# Substitutions in a minibinder against a HicB-like antitoxin

The target is the HicB-like antitoxin of toxin-antitoxin system domain-containing protein from Desulfovibrionaceae.

Target sequence: MYFPAAVFMEQGKAVGVSLPDIPGCNTAGESLEEALANVQEAVELALDDASERPVPSDFAAHAGSPEYAGAVWALVNVDLGFLDARTVRVNITLPAGTLEEIDRAASGRGLSRSAFLVQAARREMVRA

Starting binder: SVKLSYKGGYLIVEYKNTILYIDDADVAISLLRRFINISPDLIRKVREAFADGKDRPIEFKEAN

A model of the two together, with the target as the first chain:
């Protein structure tokens, strides 16, 4: 997925990269190639505690802002697949007896409560 | 590899997972030197694109 990136290049200085649509996503490198190669890790760090998936905007919306004066604009391919694989905390309520049955079944299989619930839900989701 | 075109006031540079949009000929030439061995012929093509403003692909061979 392509995100707009503001690239800051000054002669003889490190190259900076900032992604407007991913708050706190800033990185740098001694070269343009290094700075761009660092973007994916910077994205993953910036979104470590994110509750929402970022949506890319048009860089034209940012190009007139004083914050990005002097930037060269880029579209950088960012892999957001790590957001789909991460664990999310949720609160649920269950009947007490049902929860006890779930915990016994999970323990009997060497699974945590969470692992058992995920496994059971996945089986049910593929039932035709 | 690097793919070049001019469109809508920008030199468009496709490089790996990145697409650069450069709106100035001198900046474009300076930046391209970081990716390729730029030839005098390529410099001319880039300056001509910015001068006439017509959309086009920019074909080139790297200098060795």
């Amino acid at each position: 997925m392509y995100f707009p990136a503001a690239v800051f290049m000054e002669q003889g200085k490190a190259v900076g990269v900032s992604l407007p649509d991913i708050p706190g996503c800033n990185t740098a490198g001694e070269s343009l190639e290094e700075a761009l190669a660092n973007v994916q890790e910077a994205v993953e760090l910036a979104l470590d505690d994110a509750s929402e998936r970022p949506v890319p905007s048009d860089f034209a919306a940012h190009a007139g802002s004083p914050e990005y004066a002097g930037a060269v604009w880029a579209l950088v391919n960012v892999d957001l697949g790590f957001l789909d694989a991460r664990t999310v905390r949720v609160n649920i309520t269950l009947p007490a007896g049902t929860l006890e049955e779930i915990d016994r079944a999970a323990s009997g299989r060497g699974l945590s409560r969470s692992a058992f619930l995920v496994q059971a839900a996945r089986r049910e989701m593929v039932r035709a | 590899s690097v793919k070049l075109s001019y469109k809508g006031g920008y030199l468009i540079v496709e490089y790996k997972n990145t697409i650069l949009y450069i709106d100035d000929a001198d900046v474009a030439i300076s930046l391209l030197r970081r990716f390729i061995n730029i030839s005098p012929d390529l410099i001319r093509k880039v300056r001509e694109a910015f001068a006439d403003g017509k959309d086009r692909p920019i074909e080139f061979k790297e200098a060795n």

All structures and binding effects here come from computation, not from experiment.

## 1. I22V

Binder I22, on strand 3, only grazes target V72. With valine there, the candidate is predicted to bind more tightly and becomes the running best. V22 makes the same glancing contact, so the interface offers no clear explanation.

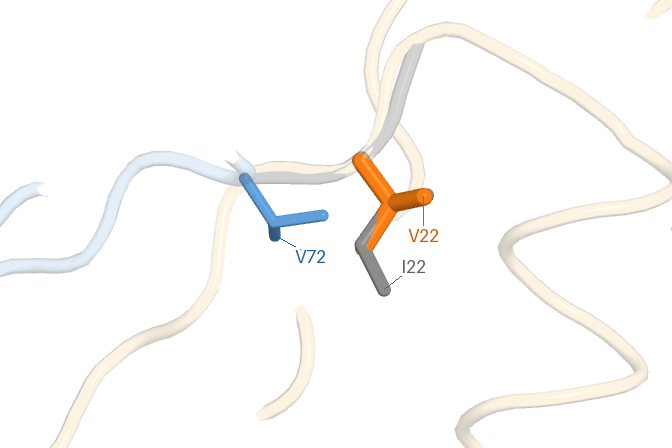
I22V beside target V72, with the old side chain gray, the new one orange and target residues blue. Here and below, any dashes link polar atoms that lie close in one sampled model; the discussion ignores those that don't recur across predictions.

## 2. N17D/R34E/F35L

Binder loop residue N17 shares a backbone hydrogen bond with target N77. On helix 1, R34 rests against target M9 and L32, and F35 against that same leucine. The candidate ranks higher, and all three substitutions carry forward. D17 now leans on target N77, E34 hydrogen-bonds to the backbone of target L32, and L35 keeps the contact F35 had. This comparison alone cannot assign credit.

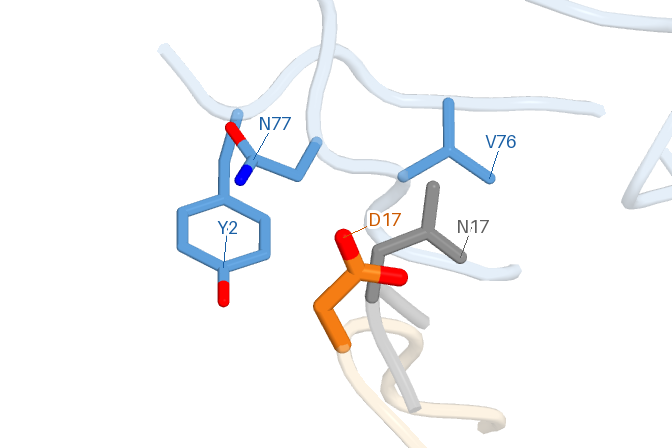
N17D with target Y2, V76 and N77.

## 3. K16H/T18W

Binder K16, in the loop, forms a salt bridge with target E33, while T18 on strand 3 touches target L36. Predicted binding is weaker. W18 spreads across target E33, L36, A37 and V76, but H16 offers only a hydrogen bond in place of the charge pair, which may be the cost.

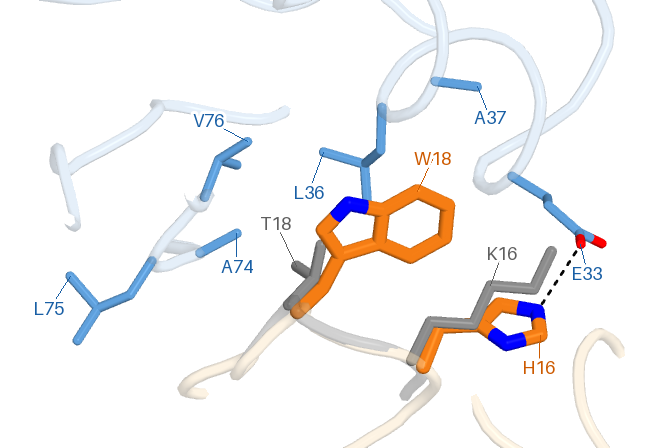
K16H/T18W with target E33, L36, A37 and V76.

## 4. K16R/T18M

The same binder positions, facing target E33 and L36, take arginine and methionine. This candidate ranks far lower. R16 preserves the salt bridge and M18 reaches target L36 and V76, while binder L31 loses target L32. The contacts hardly account for so large a drop.

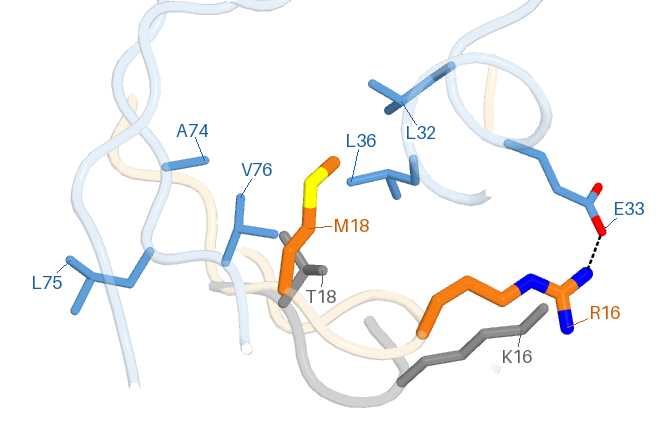
K16R/T18M with target E33, L36 and V76.

## 5. I19R/L20A

On binder strand 3, I19 pairs backbones with target L75, and L20 lies against target A74. The substitutions are predicted to diminish binding sharply. The binder can no longer be placed reliably, perhaps because adding a charge and removing hydrophobic bulk suits this nonpolar strand poorly.

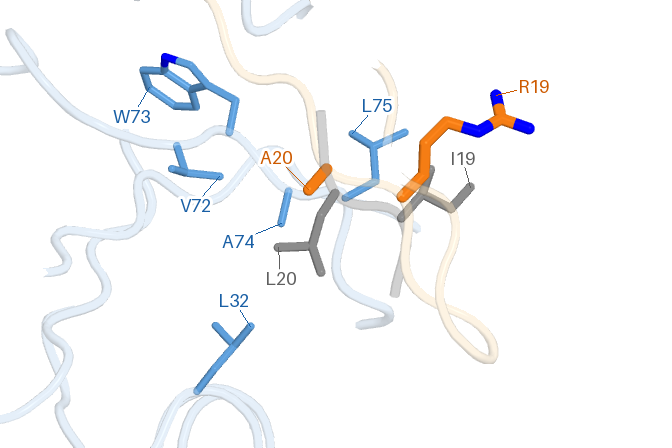
I19R/L20A with target L32, A74 and L75.

## 6. T18W/I19F

Binder T18 touches target L36, and I19 hydrogen-bonds to target L75. With both made aromatic, predicted binding is essentially unchanged, and the running best stays. W18 makes the same broad contacts as in candidate 3, and F19 meets target Y2 and L75, yet the extra surface brings no net gain. Since tryptophan is tolerated here, K16H looks the likelier liability in candidate 3.

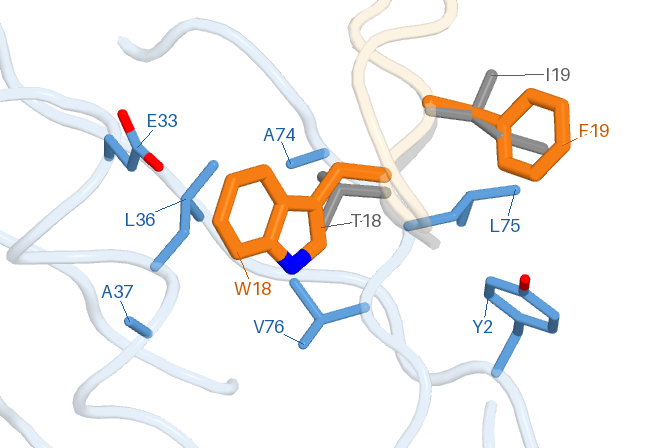
T18W/I19F with target Y2, L36, L75 and V76.

## 7. I19F/Y21W/L35Y

Binder I19 and Y21 pair backbones with target L75 and W73. Y21 also covers target F59 and L75, and binder L35 touches target L32. The candidate is predicted to bind much more weakly. These contacts persist, but binder L31 loses target L32. The larger rings may disturb the fit, though none can be blamed individually.

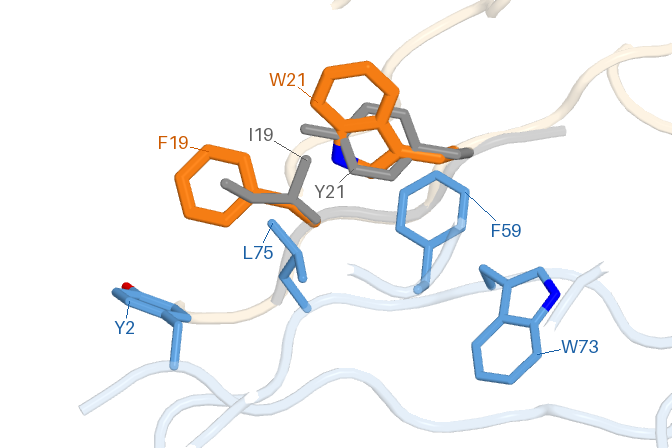
I19F/Y21W with target Y2, F59, W73 and L75.

## 8. V22L

Binder V22 sits just within reach of target V72. Leucine ranks lower, despite making fuller contact with that residue. As valine also beats isoleucine, this position seems to prefer a compact side chain.

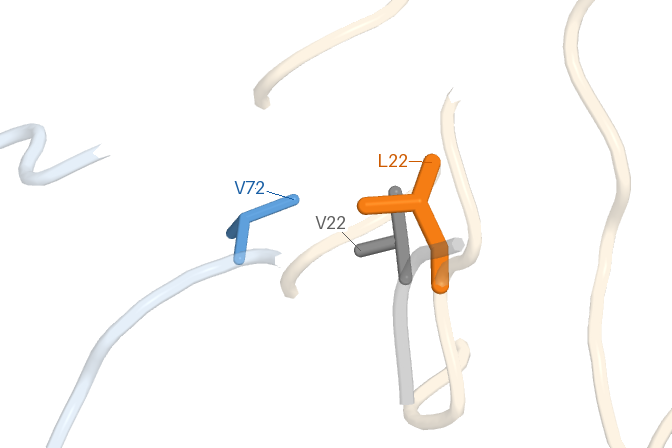
V22L beside target V72.

## 9. D17Y/T18F/E34F

Binder D17 touches target N77, T18 touches target L36, and E34 bonds to the backbone of target L32. Predicted binding is far weaker. The binder shifts: F18 meets target E33 and L36, F34 meets target M9, and Y17 has no lasting partner. Losing the backbone bond to target L75 and the helix contacts with target L32 probably outweighs the new packing.

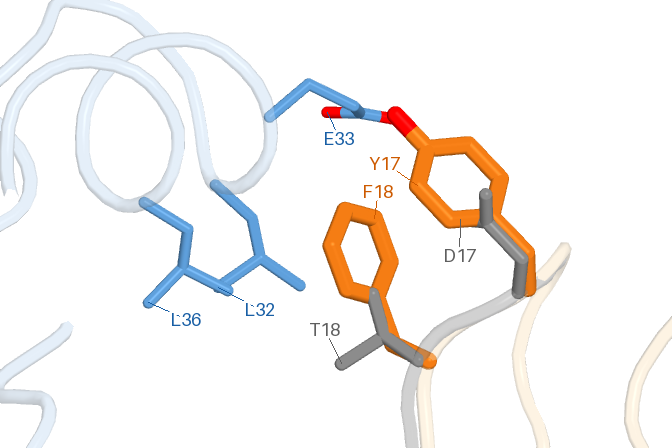
D17Y/T18F with target L32, E33 and L36, the old binder overlaid on the new pose.

## 10. K16N/I19M/L20W

Binder K16 pairs with target E33, I19 with the backbone of target L75, and L20 contacts target A74. The candidate ranks much lower. M19 keeps the backbone bond, and W20 reaches target V7, L32, L36, V72 and A74. However, the salt bridge disappears, and binder T18 and L31 lose contacts. The missing charge, crowding by tryptophan, or both could be responsible.

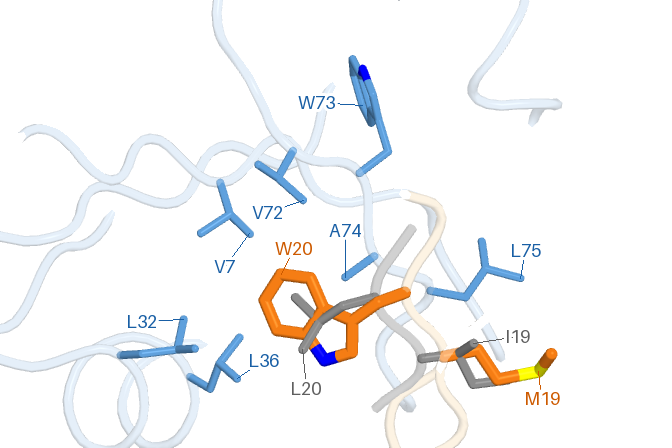
I19M/L20W with target V7, L32, L36, V72, A74 and L75.

## 11. D17N/E34R

Binder D17, against target N77, and E34, bonded to target L32, return to their starting identities. This is predicted to boost binding, giving a new running best. N17 regains its backbone pairing, R34 lies along target M9 and L32, and binder I19 recovers target Y2, although binder Y10 loses target F59.

Only F35L separates this design from the lower-ranked candidate 1, so that substitution is favorable by itself. Leucine may simply fit better against target L32.

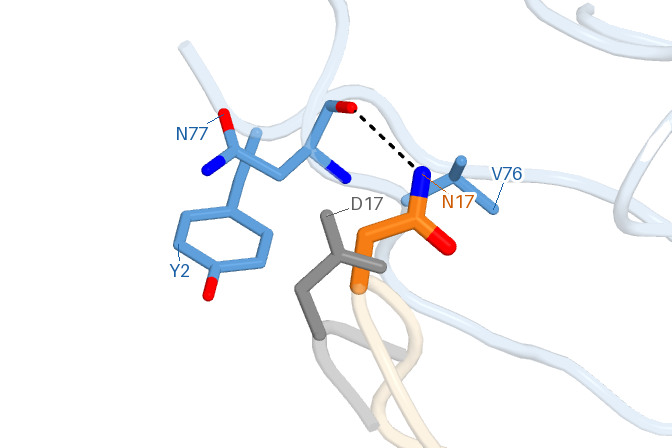
D17N with target Y2, V76 and N77.

## 12. L35K

Binder L35 makes a hydrophobic contact with target L32. With lysine, predicted binding is much weaker. K35 forms a salt bridge with target E33 instead, and binder Y15 loses packing against target E33 and L36. An added charge pair apparently cannot replace the nonpolar contact.

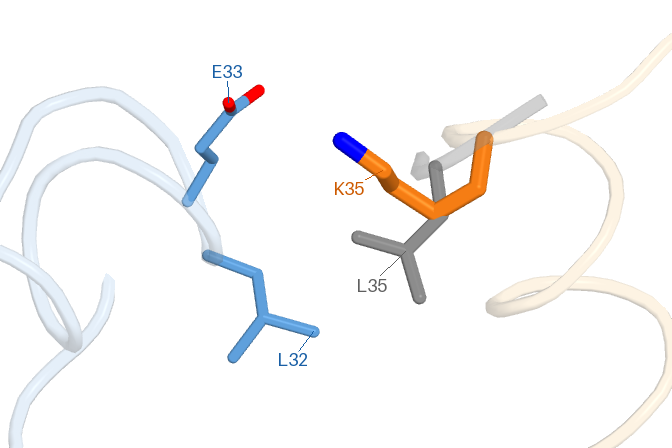
L35K with target L32 and E33.

## 13. L31Y

Binder L31, on helix 1, nestles against target M9 and L32. Tyrosine is predicted to diminish binding greatly. Y31 touches target M9 and V72, giving up target L32, and binder L20 comes off target A74. The polar-tipped ring is probably too large for this space.

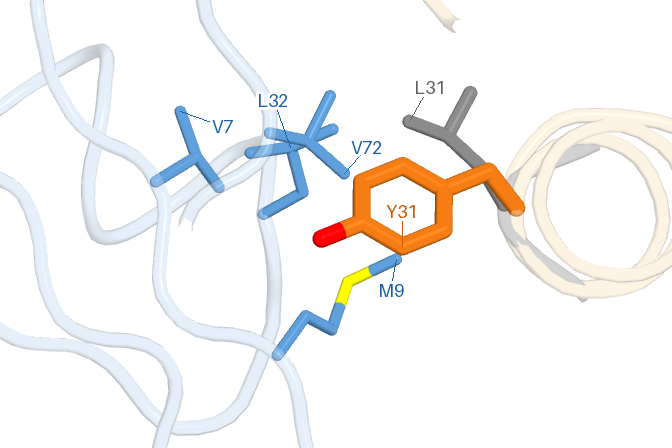
L31Y with target V7, M9, L32 and V72.

## 14. Y15M/L20F

Binder Y15, on strand 2, hydrogen-bonds to target E33 and lies against it and target L36. Binder L20 touches target A74. The candidate ranks higher and takes over as the running best.

M15 merely brushes target L36, whereas F20 spans target V7, L32, L36, V72 and A74, and binder Y10 regains target F59. Phenylalanine plausibly fills this hydrophobic patch without the bulk of tryptophan, though its effect is not separated from that of Y15M.

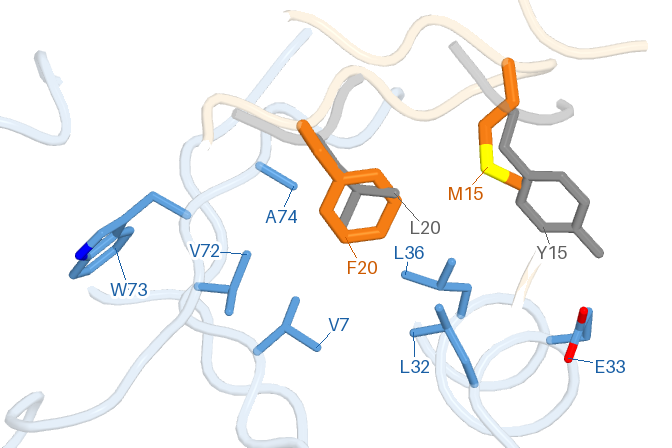
Y15M/L20F with target V7, L32, E33, L36, V72 and A74.

## 15. Y10H/L31A

Binder Y10, on strand 2, rests on target F59, and L31 on target M9. The candidate is predicted to bind more weakly. H10 has no stable contact, while A31 still reaches target M9. Either the lost aromatic packing or the smaller helix side chain could explain the decline.

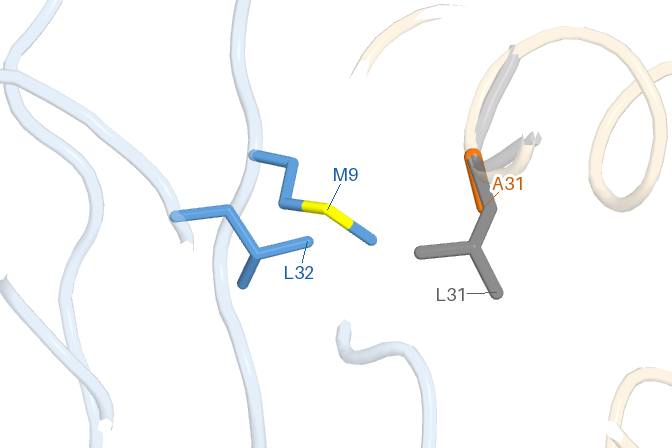
L31A with target M9 and L32.

## 16. Y10F/F20R/V22M

Binder Y10 touches target F59, F20 occupies the hydrophobic patch, and V22 skims target V72. This combination ranks far lower, and no dependable binding arrangement emerges. Arginine in a nonpolar patch is the obvious suspect, but a longer residue at position 22 may contribute.

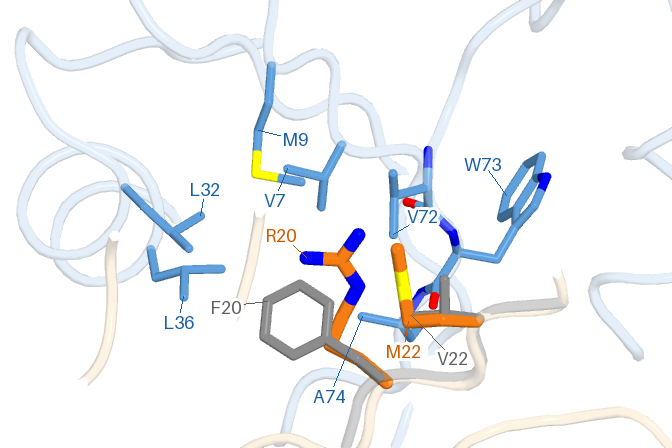
F20R/V22M overlaid on the earlier design's pose, with target V7, L32, L36, V72 and A74.

## 17. L31S

Binder L31, in contact with target M9, changes to serine. Predicted binding is weaker. S31 scarcely reaches target M9 and V72. Together with the tyrosine and alanine candidates, this suggests a preference for a medium-sized hydrophobic residue.

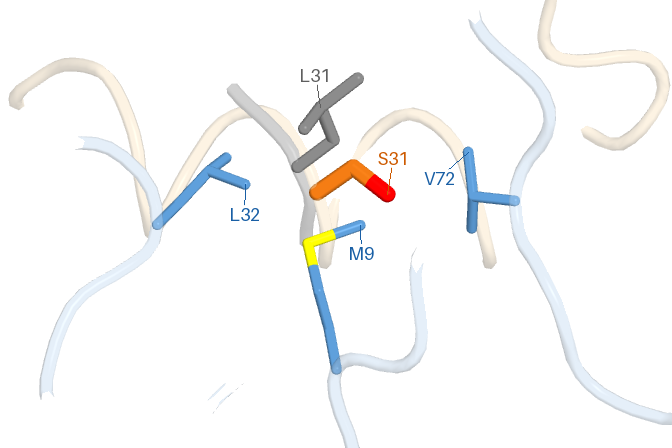
L31S with target M9, L32 and V72.

## 18. N17D

Binder N17 lies against target N77 and hydrogen-bonds to it, including backbone to backbone. Aspartate ranks about the same and is not adopted. D17 preserves these interactions, presumably because its shape is so similar. That hints that E34R drives the gain in candidate 11, although the surrounding sequence differs.

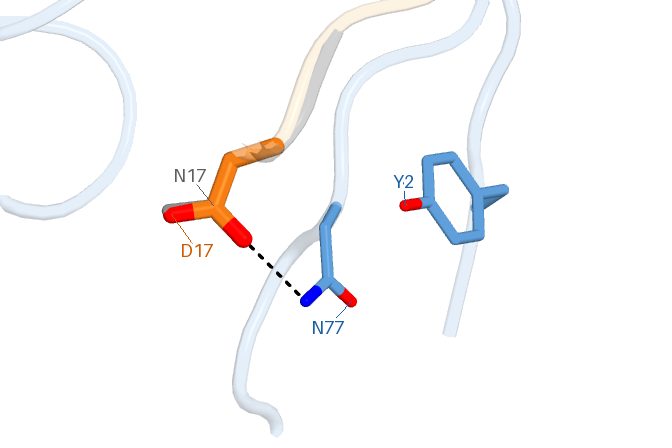
N17D with target Y2 and N77.

## 19. N17H/F20V

Binder N17 engages target N77, and F20 covers the hydrophobic patch. The pair is predicted to diminish binding. H17 retains only the backbone bond, and V20 reaches only target A74. Binder M15, L31 and L35 pick up contacts, but these probably cannot offset the emptier patch and reduced loop contact.

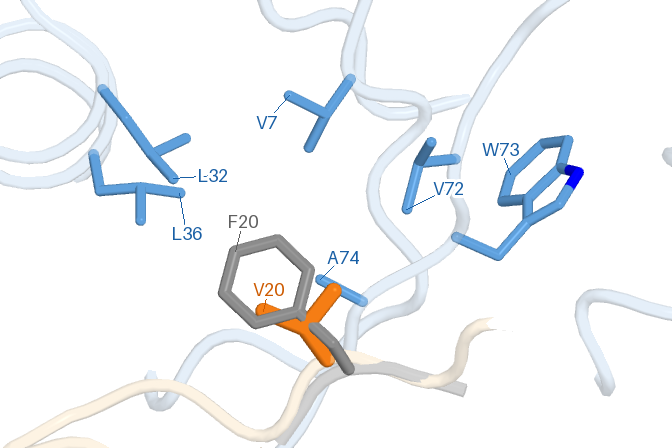
F20V with target V7, L32, L36, V72 and A74.

## The final design and what this target wants

Candidate 14 is the best overall. It carries Y15M/L20F/I22V/F35L and is predicted to bind far more tightly than the start, with a confidently modelled interface.

Final binder: SVKLSYKGGYLIVEMKNTIFYVDDADVAISLLRRLINISPDLIRKVREAFADGKDRPIEFKEAN

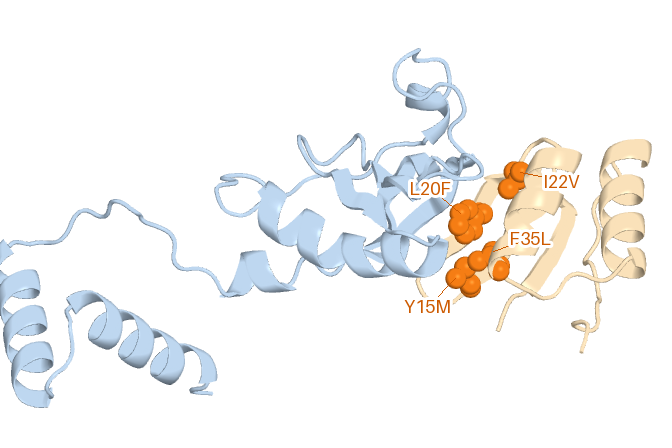
The final complex, with the target pale blue, the binder pale orange and side chains that differ from the start as orange spheres.

The predictions favor a binder that extends the target's sheet, with backbone bonds from binder N17, I19 and Y21 to target N77, L75 and W73. Nonpolar side chains surround that pairing. Binder F20 covers the patch formed by target V7, L32, L36, V72 and A74, while binder Y10 and Y21 set aromatic rings against target F59.

On the binder's helix, leucine is favored at 31 and 35, facing target M9 and L32, and arginine probably suits 34. Compact valine does best at 22, and asparagine or aspartate serves at 17. Lysine at 16 seems worth keeping, and no candidate that enlarges T18 improves the ranking.

The predictions argue against positive charge at binder positions 20 and 35, and against very small or oversized residues at 20 and 31. They favor side chains sized to their space, since added contacts often come at the expense of existing packing.